The target is the molecular chaperone DnaJ from Opitutae, possibly a single domain of it, and the binder is a nanobody (VHH). The site is a mostly helical surface with a few adjoining loops.

Target sequence: MKKSEIFLPKVEAAPDNRLFRFSLGQALYEEGATAAAIPHLQQCAESRADWMLPRILLGKAYLQTGQAPKAKPILEAALALAIEQHHDDPAAELKDILDELS

Starting nanobody: QVQLQESGGGLVQAGGSLRLSCAASGSDFSFFQMGWYRQAPGKQREFVAISYGDEVDDAGSVKGRFTISRDNAKNTVYLQMNSLEPEDTAVYYCNVDGFPISYWGQGTQVTVSA

Predicted complex (target, then binder):
């Protein structure tokens, strides 16, 4: 059973549960259903302003679906969080991605 | 480059307790969602518990009996399993929801005898 199939009914039963929704969004992204992951990752990012990882995945999902203008501000927000929270490896990766977009 | 090592499984009588540990090697894990899953013989893998920061959630079937916790300084997530029942018999897997992929441990066997 795919991980997205585990979490889809849990999200349906508890639509405000951010942990279930992130599990669903991350699973869809990893499974290659990138466009389907976007609304779930977006809801995660909107639900908690300090949550770096959904922003990284959302930005990457926008890039993979040809939506670089939407990706850029999300990835910039993720980089600011990575710096503020002292997550050096994500910060370095995000900086490289953003440099390529400019 | 994330490697996950589960431990703490074994054989226990119904009503007993076990504590599973999952140590993650690598860089900073504090920003990852981490969790536990299980797979019983002849069944599909199912969700048990997840944690991000101070937030936790669990499957209804284990609610009140299992507690997930984490120690970010040790890059370790735990599953405290109380009031164990034969239906809890399964291989238990640690999971990290990373990027671009999630990471899975090799699993640890939990067997609950009647």
């Amino acid at each position: 059973m795919k991980k997205s199939e585990i979490f889809l009914p849990k999200v349906e039963a508890a639509p405000d549960n951010r942990l279930f929704r992130f599990s669903l969004g991350q699973a869809l992204y990893e499974e290659g259903a990138t466009a389907a992951a976007i609304p779930h990752l977006q809801q995660c990012a909107e639900s908690r302003a300090d949550w770096m990882l959904p922003r990284i995945l959302l930005g990457k999902a926008y890039l993979q679906t040809g939506q670089a203008p939407k990706a850029k501000p999300i990835l910039e927000a993720a980089l600011a969080l990575a710096i503020e929270q002292h997550h050096d490896d994500p910060a370095a990766e995000l900086k490289d991605i953003l440099d390529e977009l400019s | 480059q994330v490697q996950l090592q589960e431990s703490g499984g074994g054989l226990v009588q119904a009503g007993g307790s076990l504590r599973l540990s999952c140590a993650a090697s690598g860089s900073d894990f504090s920003f990852f969602q981490m969790g536990w899953y299980r797979q019983a013989p002849g069944k599909q893998r199912e969700f048990v518990a997840i944690s991000y920061g101070d937030e936790v959630d669990d499957a209804g079937s284990v609610k009140g009996r299992f507690t997930i916790s984490r120690d970010n300084a040790k890059n370790t997530v735990y599953l405290q399993m109380n009031s164990l029942e034969p239906e809890d018999t399964a291989v238990y897997y640690c999971n990290v929801d990373g990027f671009p992929i999630s990471y899975w441990g090799q699993g640890t066997q939990v067997t609950v005898s009647a």

Numbering is sequential along each chain, not by an antibody scheme. On the target, the site runs from the N-terminus through the helix bearing L19 and E30 to the regions around W51 and P90. All structures and binding effects here are computed estimates, presumably reasonable but not measured. Each candidate is compared with its parent, the best design so far.

## Candidate 1

Changing S to G at position 30, F to Y at 32, D to G at 57 and I to V at 101 is predicted to be harmless, and the parent stays. The CDR1 positions, 30 and 32, hardly reach the target, and V101 in CDR3 still rests against target E30. In CDR2, G57 gives up a hydrogen bond to target N17, which thus appears dispensable.

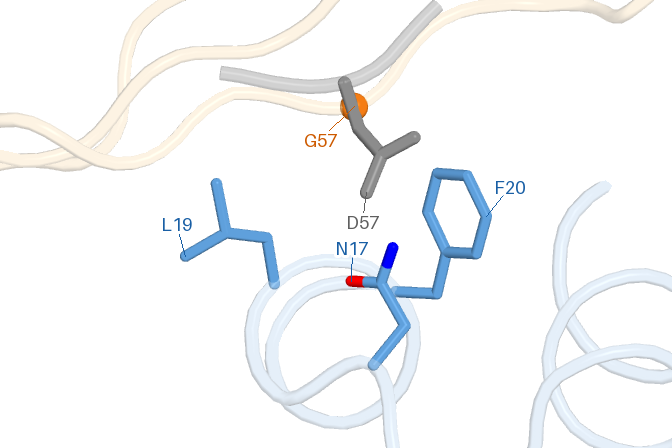
D to G at position 57 beside target N17, L19 and F20, with the old side chain gray, the new one orange and target residues blue. In every panel, a dashed line is a polar contact in that particular model; a bond that most other predictions lack is treated as absent in the text.

## Candidate 2

With F to Y at position 32 and S to E at 102, the modelled interaction gets weaker. Position 32 remains peripheral. In CDR3, E102 trades hydrogen bonds to target E30 for a salt bridge with target K3. Its charge now lies near E30, and repulsion may offset the gain.

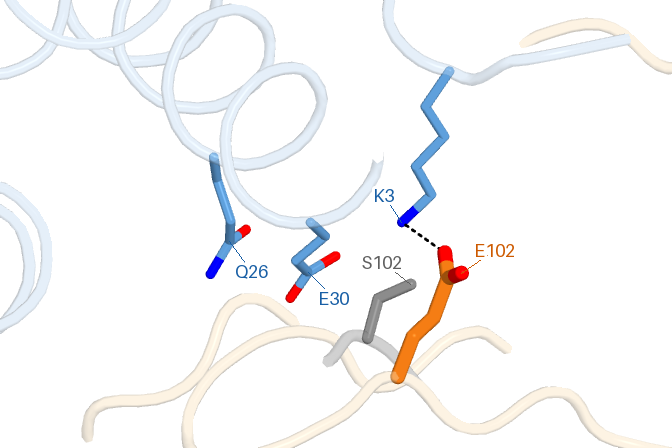
S to E at position 102, with target K3, Q26 and E30.

## Candidate 3

This candidate carries D to K at position 28, E to T at 55, D to G at 57 and G to E at 98, and is predicted to bind much more weakly. In CDR2, T55 cannot keep the salt bridges to target R18 and R48. In CDR3, E98 reaches target H87, formerly the partner of binder D28. The pose shifts, and binder F31 leaves target M52, H87 and P90.

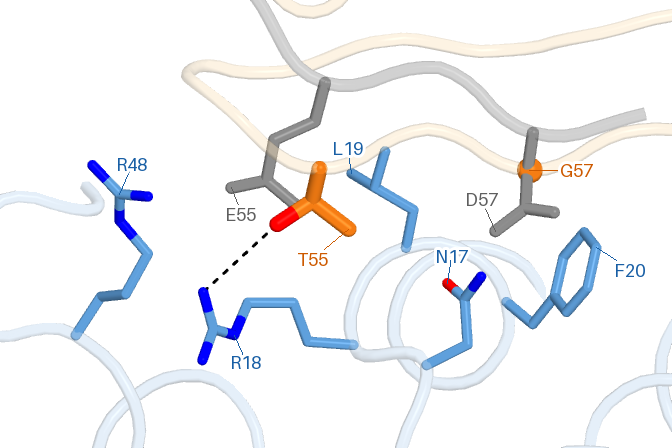
E to T at position 55 and D to G at 57, with target N17, R18, L19, F20 and R48.

## Candidate 4

Substituting Y to I at position 52 and D to N at 97 makes the modelled interaction much weaker. In CDR2, I52 keeps target W51 but exchanges R48 for L19. In CDR3, neutral N97 can only hydrogen-bond to target K3, where aspartate formed a salt bridge. That lost charge pair is a plausible cause.

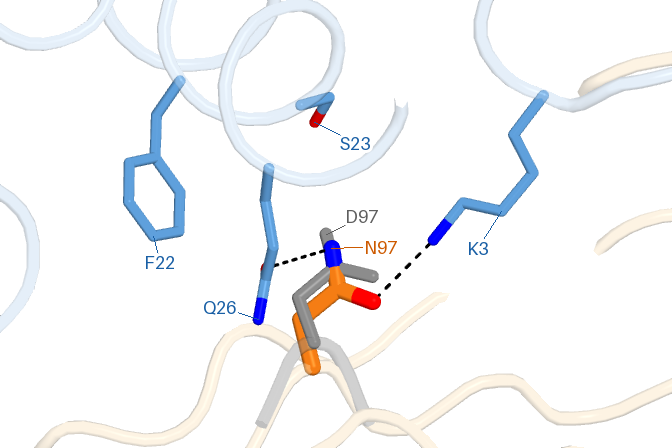
D to N at position 97, with target K3, F22, S23 and Q26.

## Candidate 5

Together, G to E at position 53 and I to G at 101 are predicted to be helpful, and this candidate becomes the parent. Position 53 in CDR2, previously without a lasting contact, now forms a salt bridge with target R48. This seems the likelier source of the gain, since G101 largely withdraws from target E30.

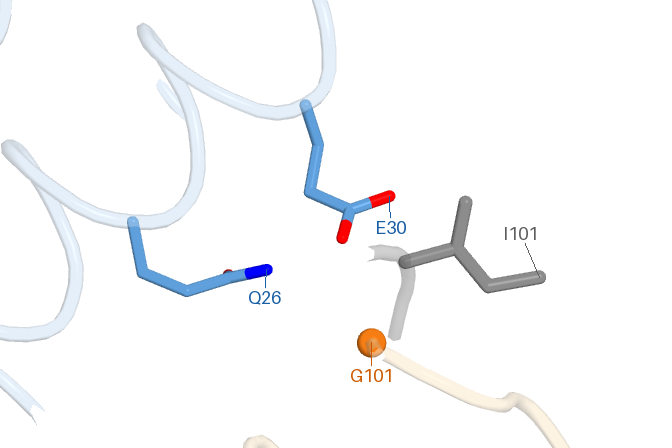
I to G at position 101, with target Q26 and E30.

## Candidate 6

The substitutions S to D at position 27, Y to R at 52, E to D at 53 and F to R at 99 are predicted to be very harmful. No reliable pose emerges, so the new contacts are unknown. Both arginines replace aromatic rings that lay against the target, and R52 might be repelled by target R48.

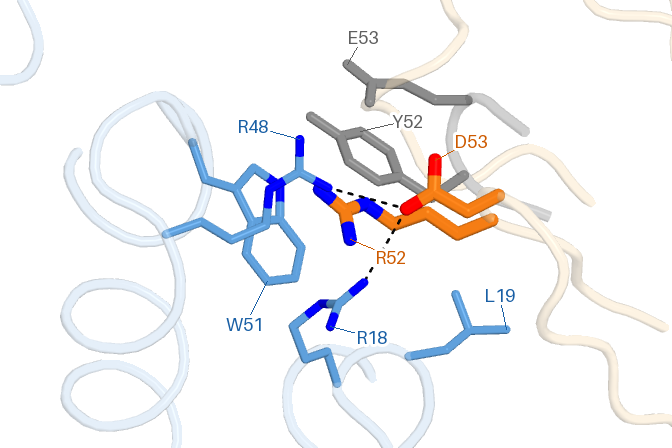
Y to R at position 52 and E to D at 53, with target R18, L19, R48 and W51.

## Candidate 7

With N to Q at position 95 and S to H at 102, both in CDR3, the nanobody is predicted to bind far more weakly. Q95 retains the hydrogen bond to target K3, while H102 bonds to target Q26 instead of E30. Binder E55 loses its salt bridge with target R48, but these changes do not readily explain so large a drop.

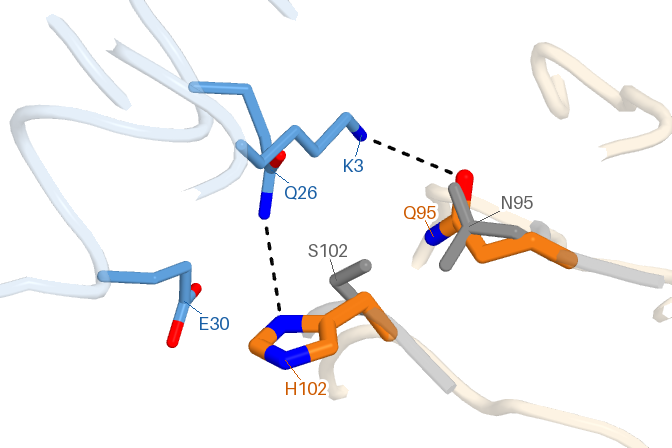
S to H at position 102 and N to Q at 95, with target K3, Q26 and E30.

## Candidate 8

After E to P at position 53, E to D at 55, G to I at 101 and S to D at 102, the modelled interaction gets much weaker. P53 forfeits the salt bridge to target R48. The shorter D55 keeps its charge pairs but leaves target L19, and binder I50 loses L19 and F20. I101 finds no partner, and D102 pairs with target K3 near E30. The CDR2 losses may dominate.

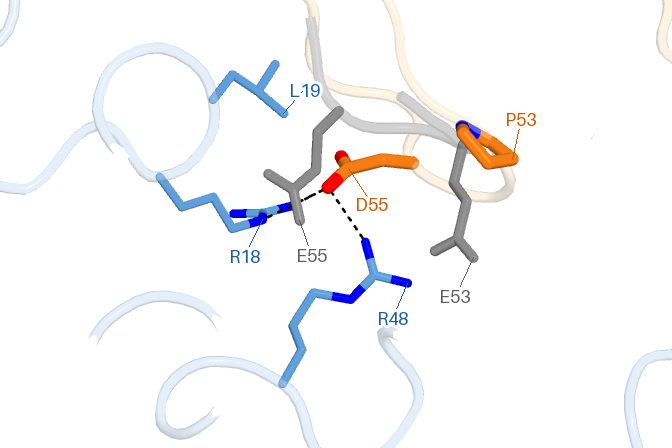
E to D at position 55 and E to P at 53, with target R18, L19 and R48 and the old binder laid onto the new pose.

## Candidate 9

Changing D to A at position 57 and P to R at 100 makes the modelled interaction stronger, giving a new parent. A57 drops the bond to target N17 but stays against F20, which suits a nonpolar methyl group. In CDR3, R100 adds a salt bridge to target E93, and the backbone of binder F99 now bonds to target K60.

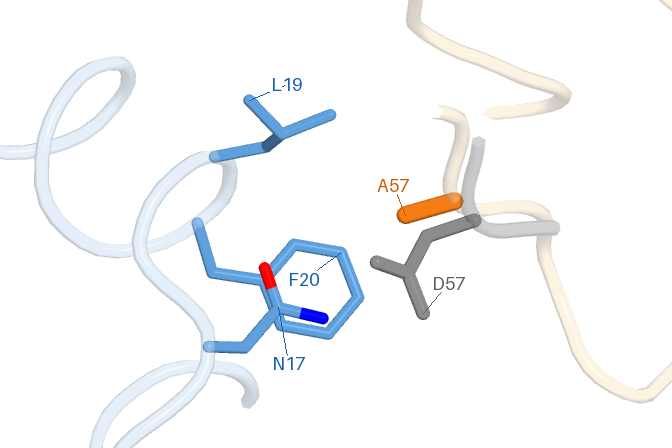
D to A at position 57, with target N17, L19 and F20.

## Candidate 10

Two CDR3 substitutions, G to W at position 98 and R to Y at 100, are predicted to be strongly harmful. Y100 reduces the salt bridge with target E93 to a hydrogen bond. W98 merely grazes target L53, so its bulk adds little and may restrict a loop shape that glycine allows.

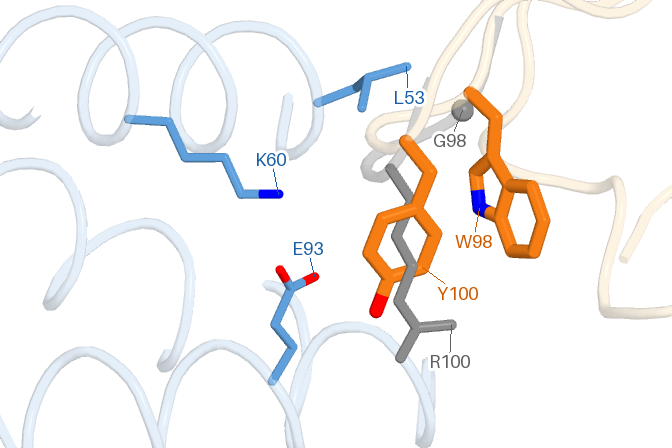
R to Y at position 100 and G to W at 98, with target L53, K60 and E93.

## Candidate 11

With E to D at position 53 and F to M at 99, the modelled interaction is essentially unchanged, and the parent is kept. D53 preserves the salt bridge to target R48. M99, flexible and hydrophobic, covers target I56, D89, P90 and E93 as phenylalanine does, suggesting that a ring is not essential.

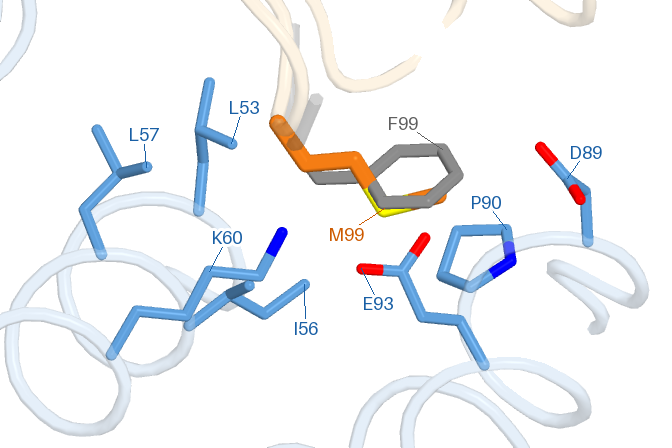
F to M at position 99, with target L53, I56, L57, K60, D89, P90 and E93.

## Candidate 12

A candidate with D to S at position 28 and F to I at 99 is predicted to bind more weakly. In CDR1, S28 loses the hydrogen bond to target H87. I99 touches target L53 and I56 but no longer D89, P90 or E93, perhaps because a short, branched side chain cannot span the patch.

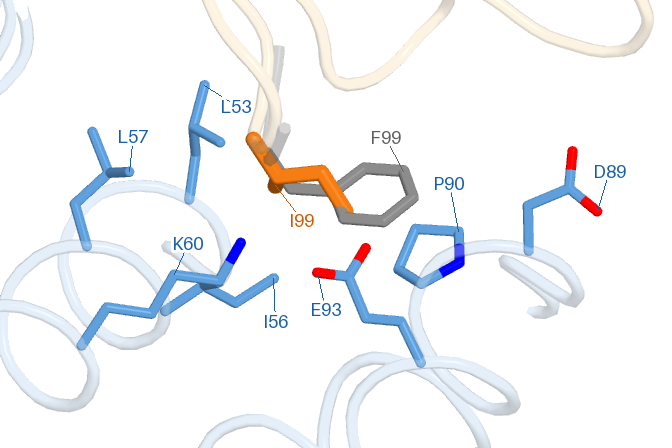
F to I at position 99, with target L53, I56, L57, K60, D89, P90 and E93.

## Candidate 13

Combining S to Y at position 27, D to S at 28, I to L at 50 and F to L at 99 is predicted to be harmful. Y27 stays at the margin, S28 again lacks a partner, and L50 in CDR2 adds target F7 to its contacts. L99 loses target D89, E93 and the backbone bond to K60, again suggesting insufficient reach.

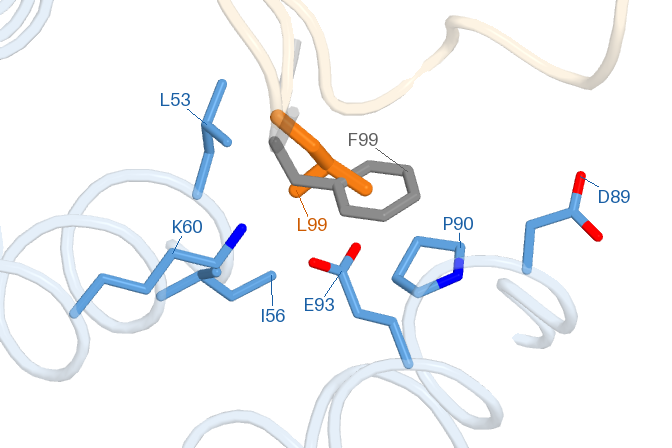
F to L at position 99, with target L53, I56, K60, D89, P90 and E93.

## Candidate 14

The substitutions Q to V at position 33, I to Y at 50, Y to F at 52 and S to T at 102 make the modelled interaction weaker. V33 in CDR1 cannot hydrogen-bond to target S23, nor F52 to target W51. The larger Y50 leaves target L19 and F20 for K3, F7 and S23, while T102 bonds to target Q26 and E30. The new bonds apparently do not make up for the losses.

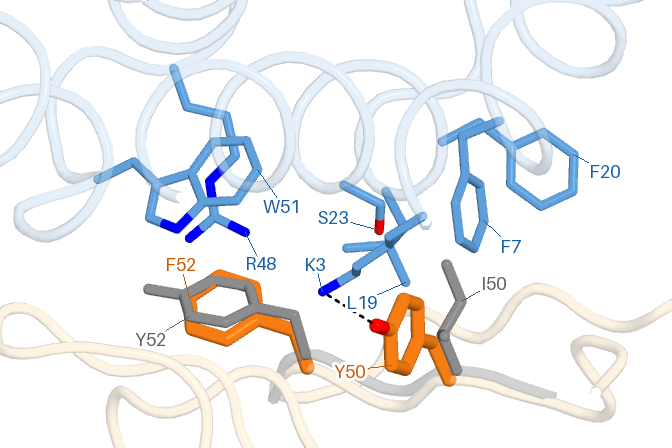
I to Y at position 50 and Y to F at 52, with target K3, F7, L19, F20, S23, R48 and W51.

## Candidate 15

Changing D to S at position 28 and S to R at 51 is predicted to be harmless, leaving the parent in place. Position 51 in CDR2 only brushes target L19 either way. The bond to target H87 is lost without evident cost, which points toward position 99 as a cause in candidates 12 and 13.

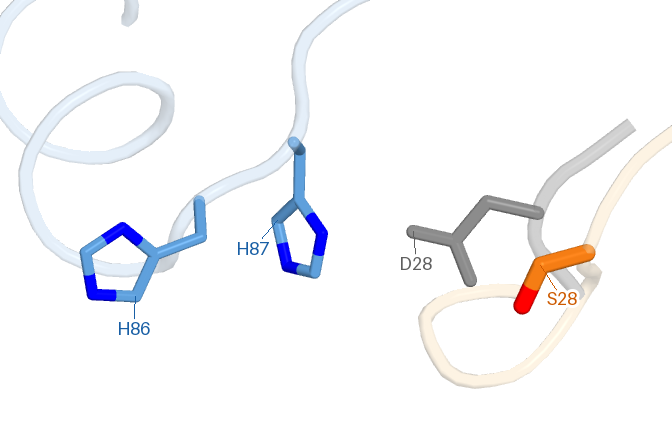
D to S at position 28, with target H86 and H87.

## Candidate 16

With Y to R at position 52, D to S at 97, F to G at 99 and G to R at 101, the nanobody is predicted to bind much more weakly. R52 sits near the like charge of target R48, and G99 abandons the patch around target I56. Salt bridges from position 97 to target K3 and from R100 to target E93 disappear. R101 lies against target E30, apparently without compensating.

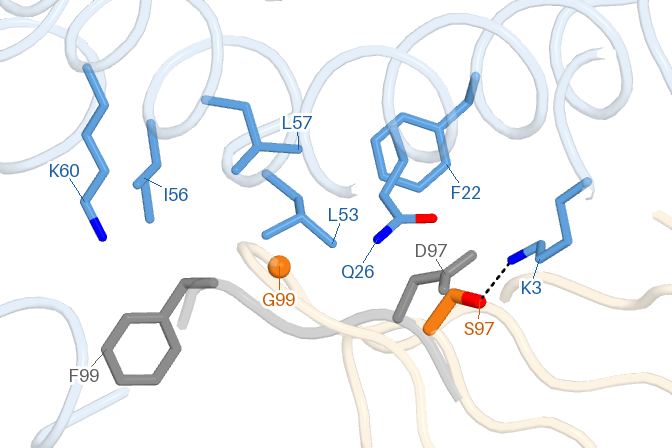
F to G at position 99 and D to S at 97, with target K3, F22, Q26, L53, I56, L57 and K60.

## Candidate 17

This candidate has D to S at position 28, Y to V at 52, D to Y at 58 and S to D at 102. It is predicted to bind more tightly and becomes the parent. The compact V52 contacts target L19 and W51, perhaps making room for binder E53, which now lies against R48 and W51. S28 has no partner, and Y58 in CDR2 skims target F20. D102 pairs with target K3 despite nearby E30, but it also did so in candidate 8, so its own contribution is uncertain.

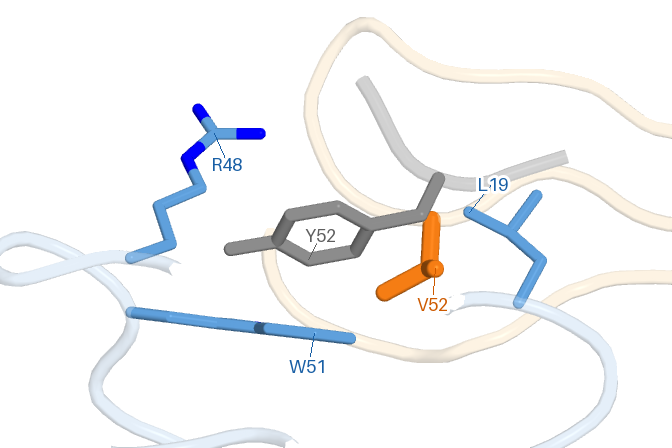
Y to V at position 52, with target L19, R48 and W51.

## Candidate 18

After F to M at position 31 and E to G at 53, the modelled interaction gets far weaker. In CDR1, M31 keeps target M52, H87 and P90, losing only L53. G53 loses all contact with target R48 and W51, consistent with candidate 5 in favoring an acid here.

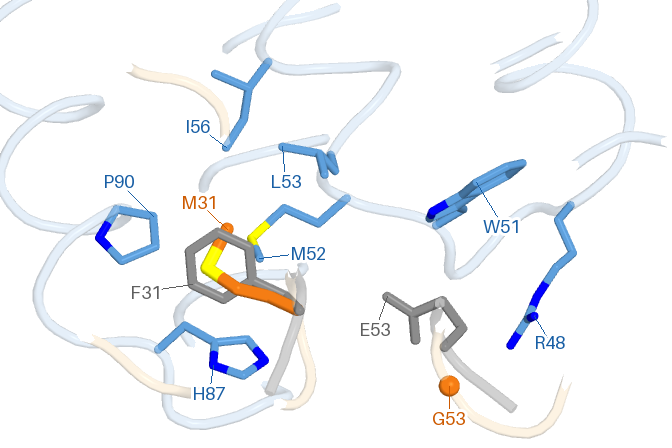
F to M at position 31 and E to G at 53, with target R48, W51, M52, L53, I56, H87 and P90.

## Candidate 19

Substituting F to G at position 31 and D to A at 97 is predicted to be harmful. G31 vacates the largely hydrophobic patch at target M52, L53 and P90. A97 loses the salt bridge to target K3 and the hydrogen bonds to Q26. Binder E53 also loses its salt bridge with target R48, so the cause is unresolved.

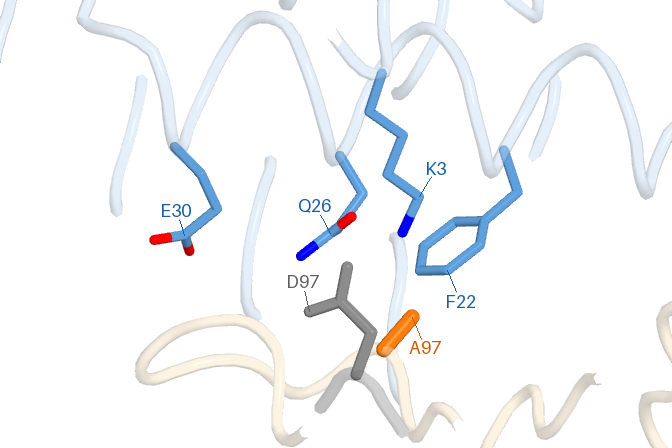
D to A at position 97, with target K3, F22, Q26 and E30.

## What the target favors

Candidate 17 is the best design overall and is predicted to bind much more tightly than the start, with a confidently modelled interface. It carries the substitutions of candidates 5, 9 and 17.

Final nanobody: QVQLQESGGGLVQAGGSLRLSCAASGSSFSFFQMGWYRQAPGKQREFVAISVEDEVAYAGSVKGRFTISRDNAKNTVYLQMNSLEPEDTAVYYCNVDGFRGDYWGQGTQVTVSA

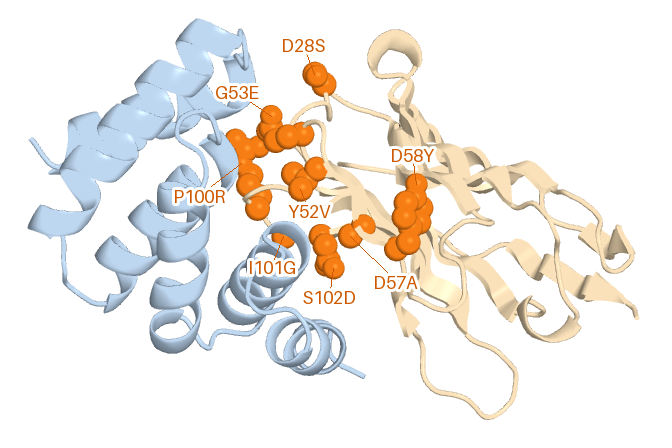
The whole final complex, with the target pale blue, the binder pale orange and side chains that differ from the start as orange spheres.

The predictions favor complementary charges around a hydrophobic center, though the substitutions came in groups and individual roles are inferred. Acids at binder positions 53 to 55 meet target R48, with E55 also reaching R18. Binder D97 pairs with target K3, and R100 with target D89 and E93.

Hydrophobic contact comes from binder F31 against target M52, L53 and P90, and from phenylalanine or methionine at 99 against target I56 and P90. Modest nonpolar side chains at 50, 52 and 57 suit target L19 and its surroundings. Framework Y37 and F47 rest on target F7, and binder Q33 and N95 hydrogen-bond to target S23 and K3.

The predictions disfavor removing the charges at 53, 55, 97 or 100, placing arginine at 52, enlarging G98, and using short or branched side chains at 99. The hydrogen bonds from binder positions 28 and 57 appear expendable, while the value of an acid at 102 seems to depend on its context.